A nanobody against a Bacillota tRNA-dihydrouridine synthase

A helix-borne tryptophan, with a tyrosine beside it, is the most distinctive feature of this site on a Bacillota tRNA-dihydrouridine synthase. Other helical residues and two loop segments complete the surface facing the binder, a 124-residue nanobody. All structures and effects on binding described here come from a predictive model's assessment of the interface, and none is measured.

The target sequence, possibly one domain of the enzyme, is MKTYFEKGYIPERPTLQDMVEVMLRHARMMVQYKGEFTGIHEMRKHVAWYTGGYPNSSKLRDEVNHVESMEELEQLLRSWQRHQ

The starting nanobody is QVQLVESGGGLVQPGGSLRLSCAASGFTFSDYFMGWFRQDPGKEREFVAALNRDGSSTAYADSVKGRFTISRDNAKNTLYLQMNNPKPEDTAVYYCARLRFPPRFGEPDLADYWGQGTQVTVSS

A model of the two together, with the target as the first chain:
């Protein structure tokens, strides 16, 4: 795939909020193309890639392994964002 | 302001090794994904390797897996590419790049800053 995002969406200096929005957009694309089960399970590894080096990223990585739906993933990432 | 300066390129024999460095300045290095790309004249830049902010996750092009190792030292604002067992097809200009996304998207357009490049030539 060449790109999931419009060029104008990528901010010059990404914030934590920007990163969470990118992860969620990536997840929605995966669900659209591969179905929710496969898309969400594959996103578990991508979440680790995006969030490595942030506080509480190990805890997030453990929790994301129990996420089974797009809604659960969004709730988890939004909660993690709020507690940073 | 943002600067990425590659060094360490040169002539290397097949089966040897070479280490590329990229010195970063003008931004908080540890906040960004980083990567290496390479390019032959007249062709698109090709992804080589990338890693996330603390180096805990890496990605490699299939053509370099097991031979090249990407790493970073955030205290020194430096990105590295260790090139072991290079082959003639690894001959290219190598570019350091600052990335916004994991390399799964594979686009040079997702890099927002590039270095000037360093030539690596693998003799036959």
């Amino acid at each position: 795939m060449k790109t999931y995002f419009e060029k104008g969406y990528i901010p010059e200096r990404p914030t934590l909020q920007d990163m969470v929005e990118v992860m969620l957009r990536h997840a929605r694309m995966m669900v659209q193309y591969k179905g929710e089960f496969t898309g969400i399970h594959e996103m578990r590894k991508h979440v680790a890639w995006y969030t490595g080096g942030y506080p509480n990223s190990s805890k997030l990585r453990d929790e994301v392994n129990h996420v089974e739906s797009m809604e659960e993933l969004e709730q988890l990432l939004r909660s993690w964002q709020r507690h940073q | 302001q943002v600067q990425l300066v590659e060094s360490g390129g040169g002539l290397v024999q097949p089966g040897g090794s070479l280490r590329l460095s990229c010195a970063a300045s003008g931004f908080t290095f540890s906040d960004y994904f980083m990567g290496w790309f390479r390019q032959d004249p007249g062709k698109e830049r090709e992804f080589v390797a990338a890693l996330n902010r603390d180096g805990s996750s890496t990605a490699y092009a299939d053509s370099v897996k097991g031979r090249f190792t990407i790493s970073r030292d955030n205290a020194k604002n430096t990105l590295y590419l260790q090139m072991n067992n290079p082959k003639p097809e690894d001959t290219a200009v190598y570019y350091c790049a600052r990335l916004r996304f994991p390399p799964r998207f594979g686009e040079p357009d997702l890099a927002d800053y590039w270095g000037q490049g360093t030539q690596v030539t693998v003799s036959s």

Numbering runs sequentially along each chain, not by an antibody scheme. Initially, nanobody F33 (CDR1), N52 and S57 (CDR2), and P102 and P103 (CDR3) gather around the target's W49. Each step applies swaps to the baseline, the best design so far. Swapped residues always belong to the nanobody, and their contact partners to the target.

1. F105Y in CDR3, with Y113S, is computed to be roughly neutral. The tyrosine keeps the phenylalanine's contact with H26 but loses F5, while nanobody R53 gains a hydrogen bond to Y54. Position 113 has no stable partner either way. The starting design remains the baseline.

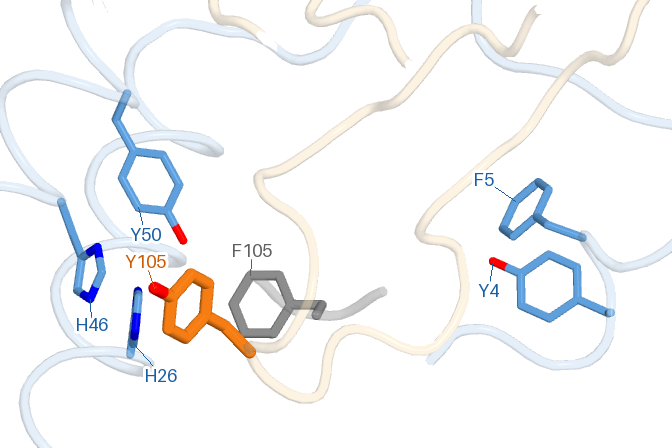
F105Y near target F5, H26 and Y50, with the old side chain gray, the new one orange and target residues blue. In every panel, a dashed line is a polar contact in that particular model; the description keeps to bonds found in a majority of the models.

2. The calculation is essentially indifferent to Y32R in CDR1 and L51A in CDR2. Position 32 only grazes the loop around E12 before and after, and position 51 likewise skims W49. Such marginal contacts probably leave little to gain or lose, and neither swap is kept.

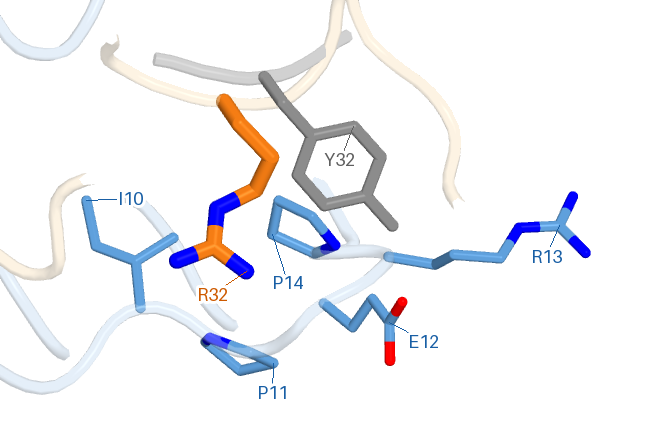
Y32R beside the target loop from I10 to P14.

3. D31N in CDR1, with R104F and A111V in CDR3, is strongly favored by the calculation. R104 had no stable partner, whereas F104 lies against H26, H46, W49 and Y50, an aromatic cluster that plausibly suits a flat, nonpolar ring. N31 still meets R13 without the salt bridge, and position 111 stays unengaged. The nanobody resettles, bringing its Y32 onto R13, F33 onto M19 and the T58 backbone into a hydrogen bond with W49. All three swaps enter the baseline, their shares unresolved.

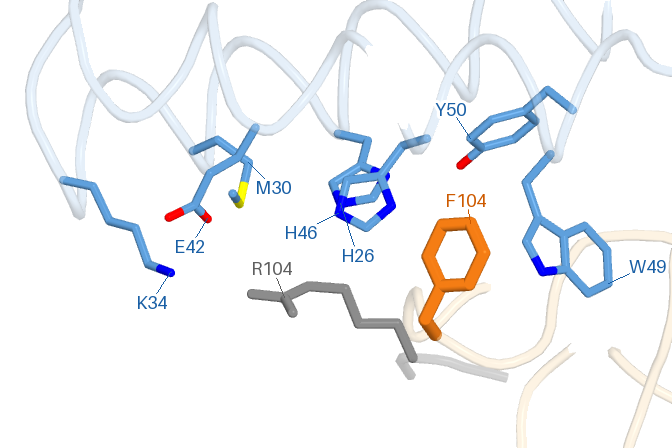
R104F among target H26, H46, W49 and Y50.

4. T58H in CDR2, together with F105I, is computed to be favorable. H58 retains the backbone hydrogen bond to W49. F105 spanned V22, R25, H26 and M29; the smaller isoleucine keeps only V22 and H26, and may fit that helix face more comfortably. Both swaps are carried forward.

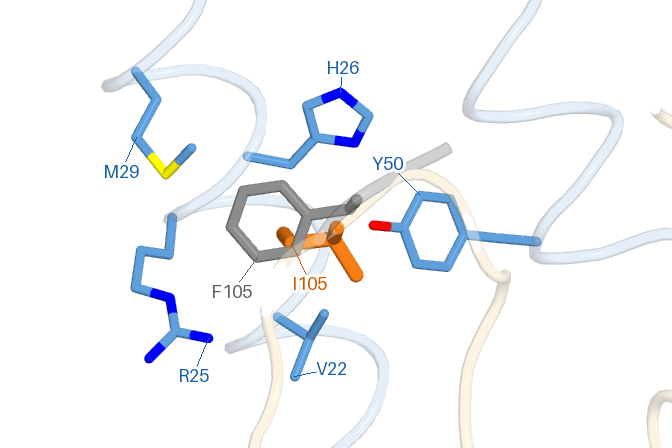
F105I against target V22, R25, H26 and M29.

5. The reversion H58T, paired with G106A in CDR3, is favored and becomes the baseline. The bond to W49 persists, as expected of a backbone interaction. A106 brushes R25, where glycine had no lasting contact, and may also stiffen the loop. With threonine restored, the net gain since step 3 belongs to F105I and G106A together.

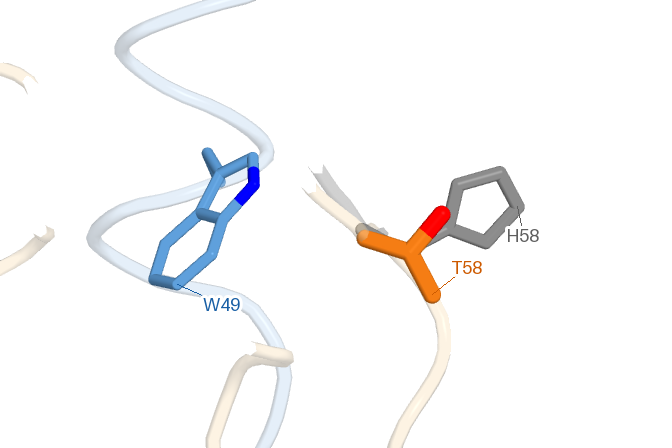
H58T next to target W49.

6. I105P, P108F and V111S, all in CDR3, prove strongly unfavorable in the calculation. Proline gives up V22 and H26, the previously unengaged position 108 reaches H26 and M29, and 111 remains free. The nanobody moves, losing the contacts its Y32, F33 and T58 gained in step 3. Relocating a proline may reshape the loop, and the baseline stands.

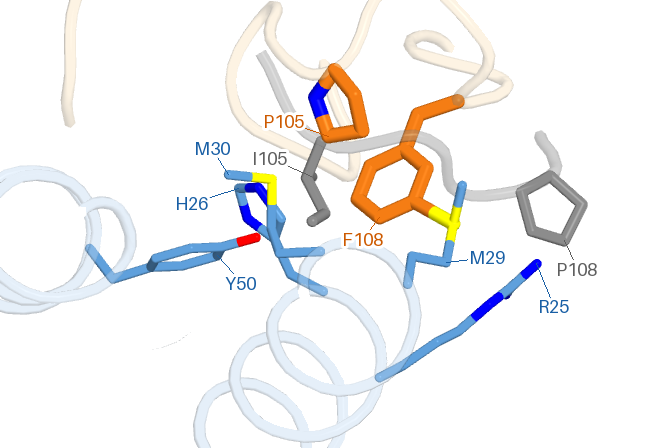
P108F and I105P near target R25, H26 and M29, with the old binder laid onto the new pose.

7. The calculation heavily disfavors S57K in CDR2 with D112E in CDR3, and both are dropped. Lysine adds A48 to the serine's contact with W49, while the faint contact at 112 moves from P11 to R13. These modest changes do not explain so large a penalty.

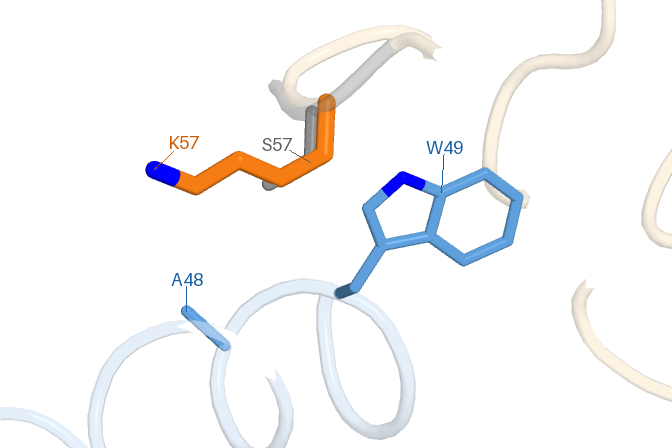
S57K beside target A48 and W49.

8. F104I, D109G and V111A in CDR3 are computed to be very unfavorable. Isoleucine touches H26 and H46 but not W49 or Y50, suggesting that a branched aliphatic group cannot replace the ring. G109 loses P11, and 111 still has no partner. In the altered binding position, nanobody F33 leaves M19 and Y50, and Y32 leaves R13. Nothing is retained.

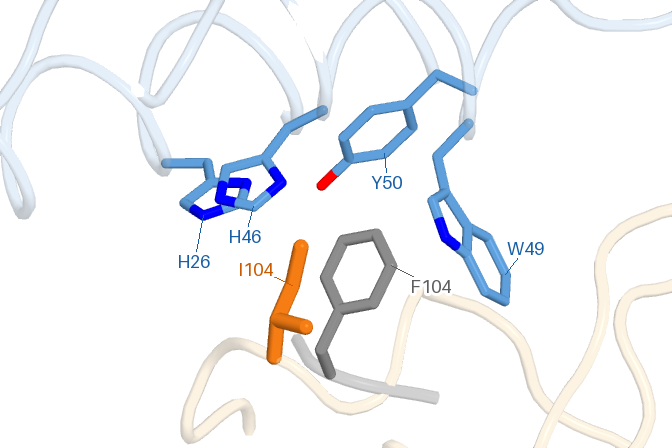
F104I among target H26, H46, W49 and Y50.

9. A large computed penalty follows F104P, E107L and D109E in CDR3. Proline merely grazes H46 in place of the ring's three partners. Leucine forfeits V22 and the salt bridge to R25, which an uncharged side chain cannot make, and E109 loses P11. The nanobody is displaced, and the baseline is unchanged.

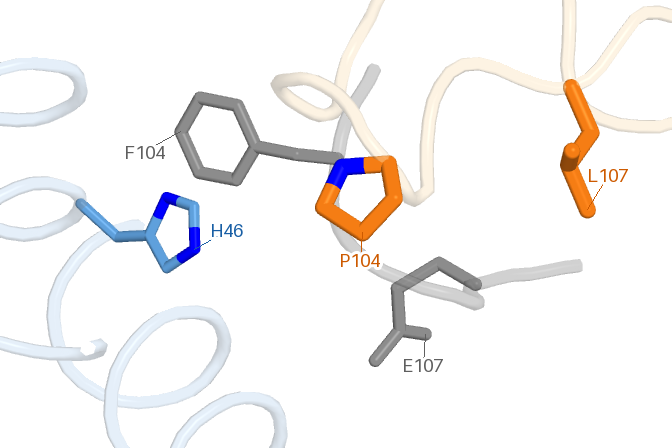
F104P and E107L with target H46, the old binder laid onto the new pose.

10. T58I, V111T and Y113F make no appreciable difference to the calculation and are not adopted. I58 loses the backbone bond to W49, perhaps offset by new nanobody contacts from A59 to W49 and from the A106 backbone to R25. Position 111 remains free. F113 meets I10 as tyrosine did, so the hydroxyl appears dispensable.

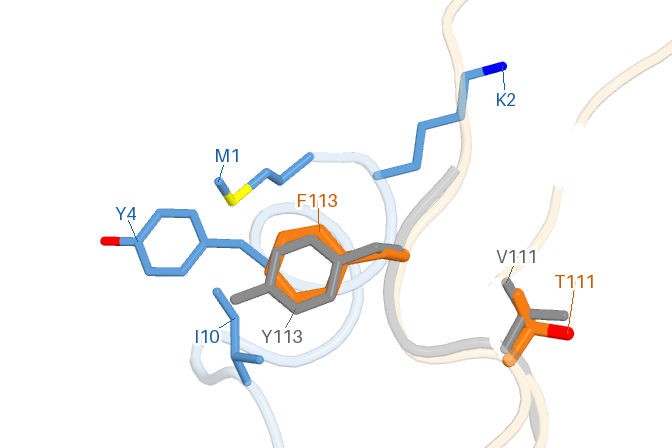
Y113F and V111T near target Y4 and I10.

11. R53N in CDR2, with L110Y in CDR3, is disfavored by the calculation and set aside. Asparagine removes a positive charge close to R13, but also gives up the arginine's close fit along G53 and Y54. That long side chain may be worth its electrostatic cost, although L110Y, without stable contacts before or after, could contribute.

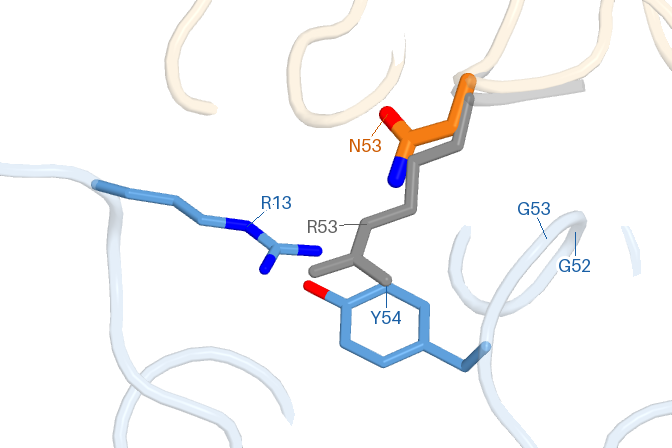
R53N near target R13, G52, G53 and Y54.

12. The CDR3 pair R100K and P102Y is computed to be deeply unfavorable. Arginine lay along P11 and P14 and hydrogen-bonded to the E12 backbone; lysine keeps the charge but reaches only I10. Y102 exchanges Y50 for H46, and as the nanobody reorients, its F104 leaves W49. The guanidinium group, the rigid proline or both may matter, and the baseline keeps them.

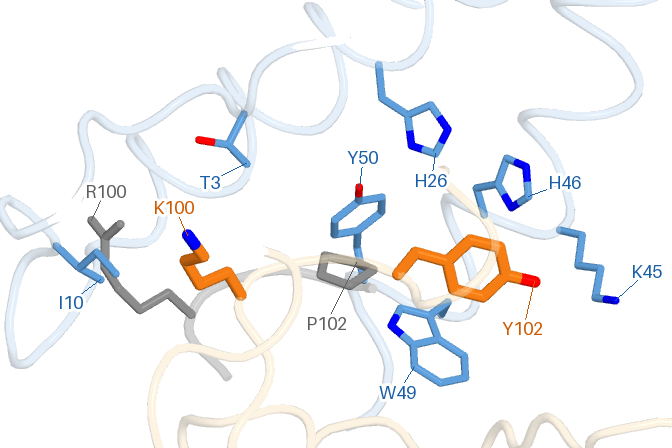
P102Y and R100K near target I10, H46, W49 and Y50.

13. Y32H in CDR1 with F101I in CDR3 is unfavorable in the calculation. Histidine loses R13, and isoleucine trades P14, M19 and V22 for I10, probably covering that nonpolar patch less well than a ring. The repositioned CDR3 gains contacts with T3 and F5, evidently without compensating. Both swaps are discarded.

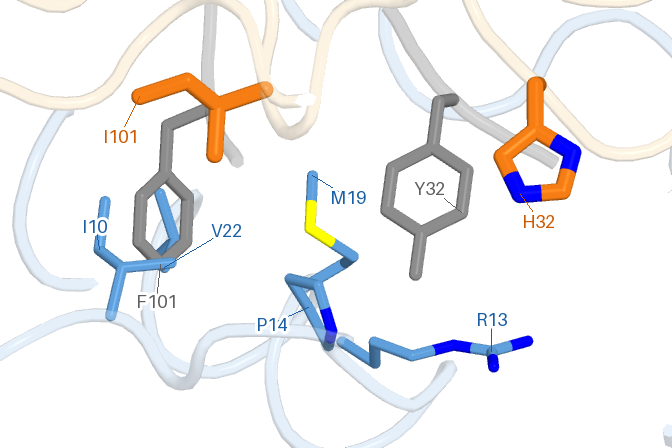
F101I and Y32H near target I10, R13, P14, M19 and V22.

14. F101W, I105H and D109Y in CDR3 are sharply disfavored by the calculation, leaving the baseline in place. Tryptophan keeps all three partners and adds D18, H105 exchanges H26 for a hydrogen bond to Y50, and Y109 moves from P11 to F5. Crowding or a poorly placed polar group is possible, but the contacts identify no clear cause.

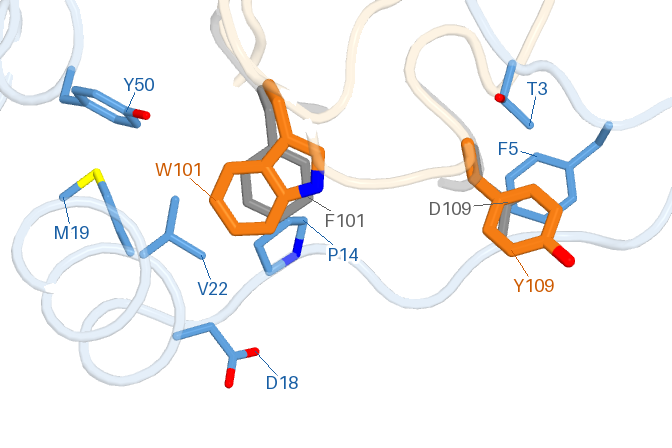
D109Y and F101W near target F5, P14, D18, M19 and V22.

15. Y32H, S57Q and D112L, one in each CDR, are computed to be highly unfavorable and are not kept. H32 holds R13 this time, Q57 adds A48 to W49, and L112 reaches I10 rather than skimming P11. Nanobody R98 gains a salt bridge to E12, but R100 loses P11 and E12, and D109 loses P11. Their weakened hold on this loop may outweigh the additions.

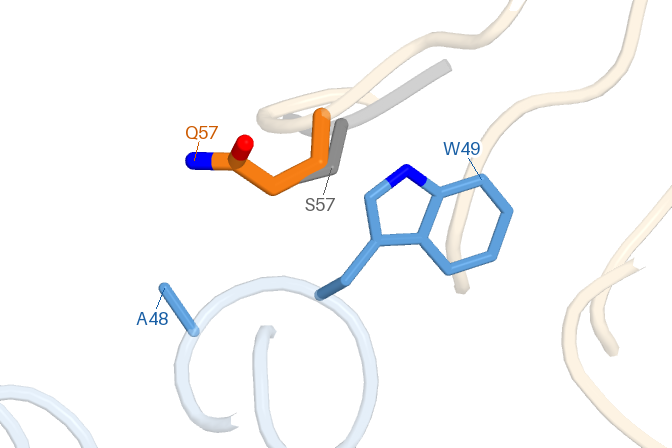
S57Q beside target A48 and W49.

16. The calculation disfavors S57N, D109G and L110F, so the baseline holds. Asparagine meets W49 as serine did, and 110 remains without a partner. Glycine again loses P11, while nanobody E107 slips off V22, which could reflect a looser CDR3.

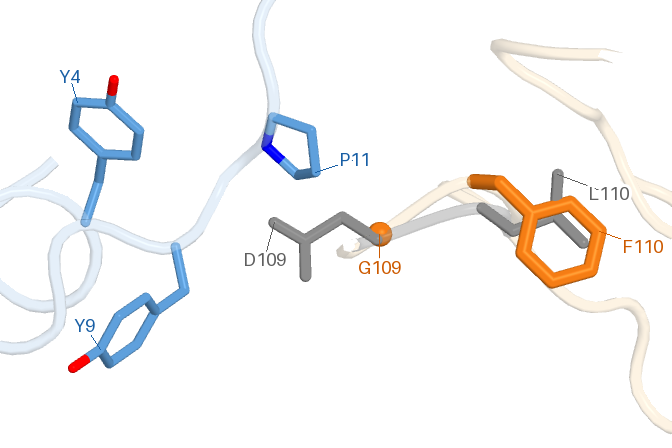
D109G and L110F near target Y4, Y9 and P11.

17. F101L with I105Y in CDR3 is computed to be severely unfavorable, and neither is retained. Leucine abandons P14, M19 and V22 for F5 and I10, echoing isoleucine in step 13. Tyrosine keeps H26 but exchanges V22 for Y4. The interface drifts toward the target's N-terminus, apparently a poor substitute for the nonpolar patch.

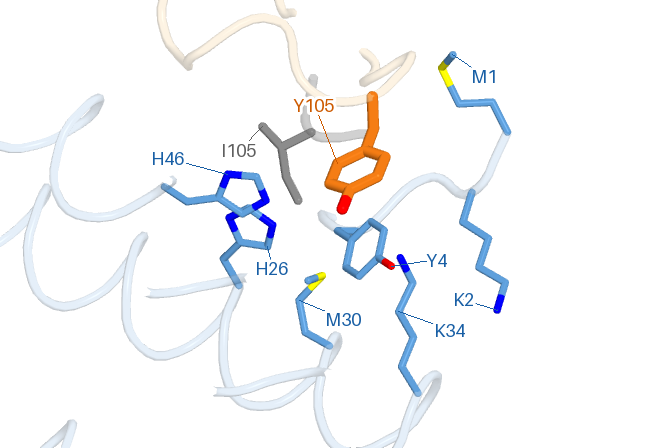
I105Y near target Y4 and H26, with the old binder laid onto the new pose.

18. F104P and D112A in CDR3 are strongly disfavored by the calculation and are left out. Proline leaves H26, W49 and Y50 for M1, and the faint contact at 112 passes from P11 to K7. The nanobody settles elsewhere, losing the step 3 contacts of its Y32, F33 and T58. As in steps 8 and 9, the ring at 104 seems to help fix the orientation.

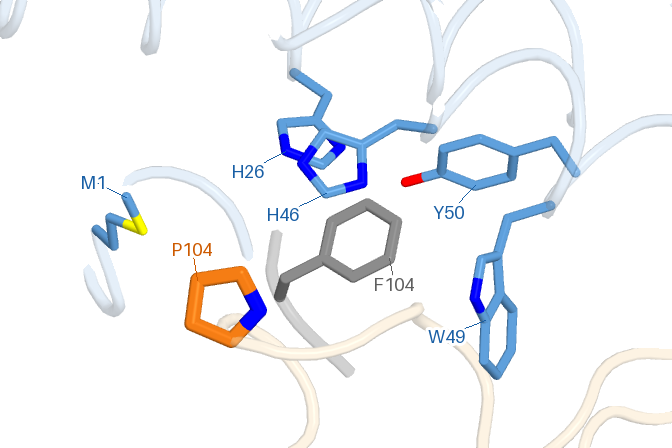
F104P with target M1, H26, H46, W49 and Y50.

The best design is the baseline from step 5, which differs from the start by D31N, R104F, F105I, G106A and A111V. It is computed to be far more favorable, and its interface is predicted with confidence.

Its sequence is QVQLVESGGGLVQPGGSLRLSCAASGFTFSNYFMGWFRQDPGKEREFVAALNRDGSSTAYADSVKGRFTISRDNAKNTLYLQMNNPKPEDTAVYYCARLRFPPFIAEPDLVDYWGQGTQVTVSS

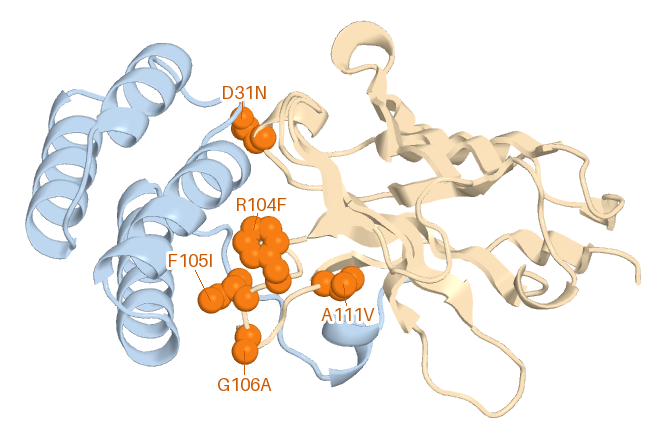
The final complex, with the target pale blue, the nanobody pale orange and side chains differing from the start as orange spheres.

The predictions favor a binder that surrounds the target's W49 and Y50 while covering the neighboring nonpolar patch. On the nanobody, this means phenylalanine at 104 against H26, W49 and Y50, supported by F33, P102 and P103, and phenylalanine at 101 over P14, M19 and V22. A compact hydrophobic residue at 105, followed by alanine, suits the helix bearing V22 and H26. Around this core, nanobody N52 and D54 hydrogen-bond to the target backbone, R53 lies along Y54, Y32 meets R13, R100 and D109 hold the loop around P11, and E107 pairs with R25. Positions 58 and 113 appear more tolerant.

The calculations argue against replacing either phenylalanine at 101 or 104, introducing proline at 104 or 105, enlarging S57, or trading the central contacts for ones near the target's N-terminus. Because every step combines swaps, these preferences are inferences, best supported where the same pattern recurs.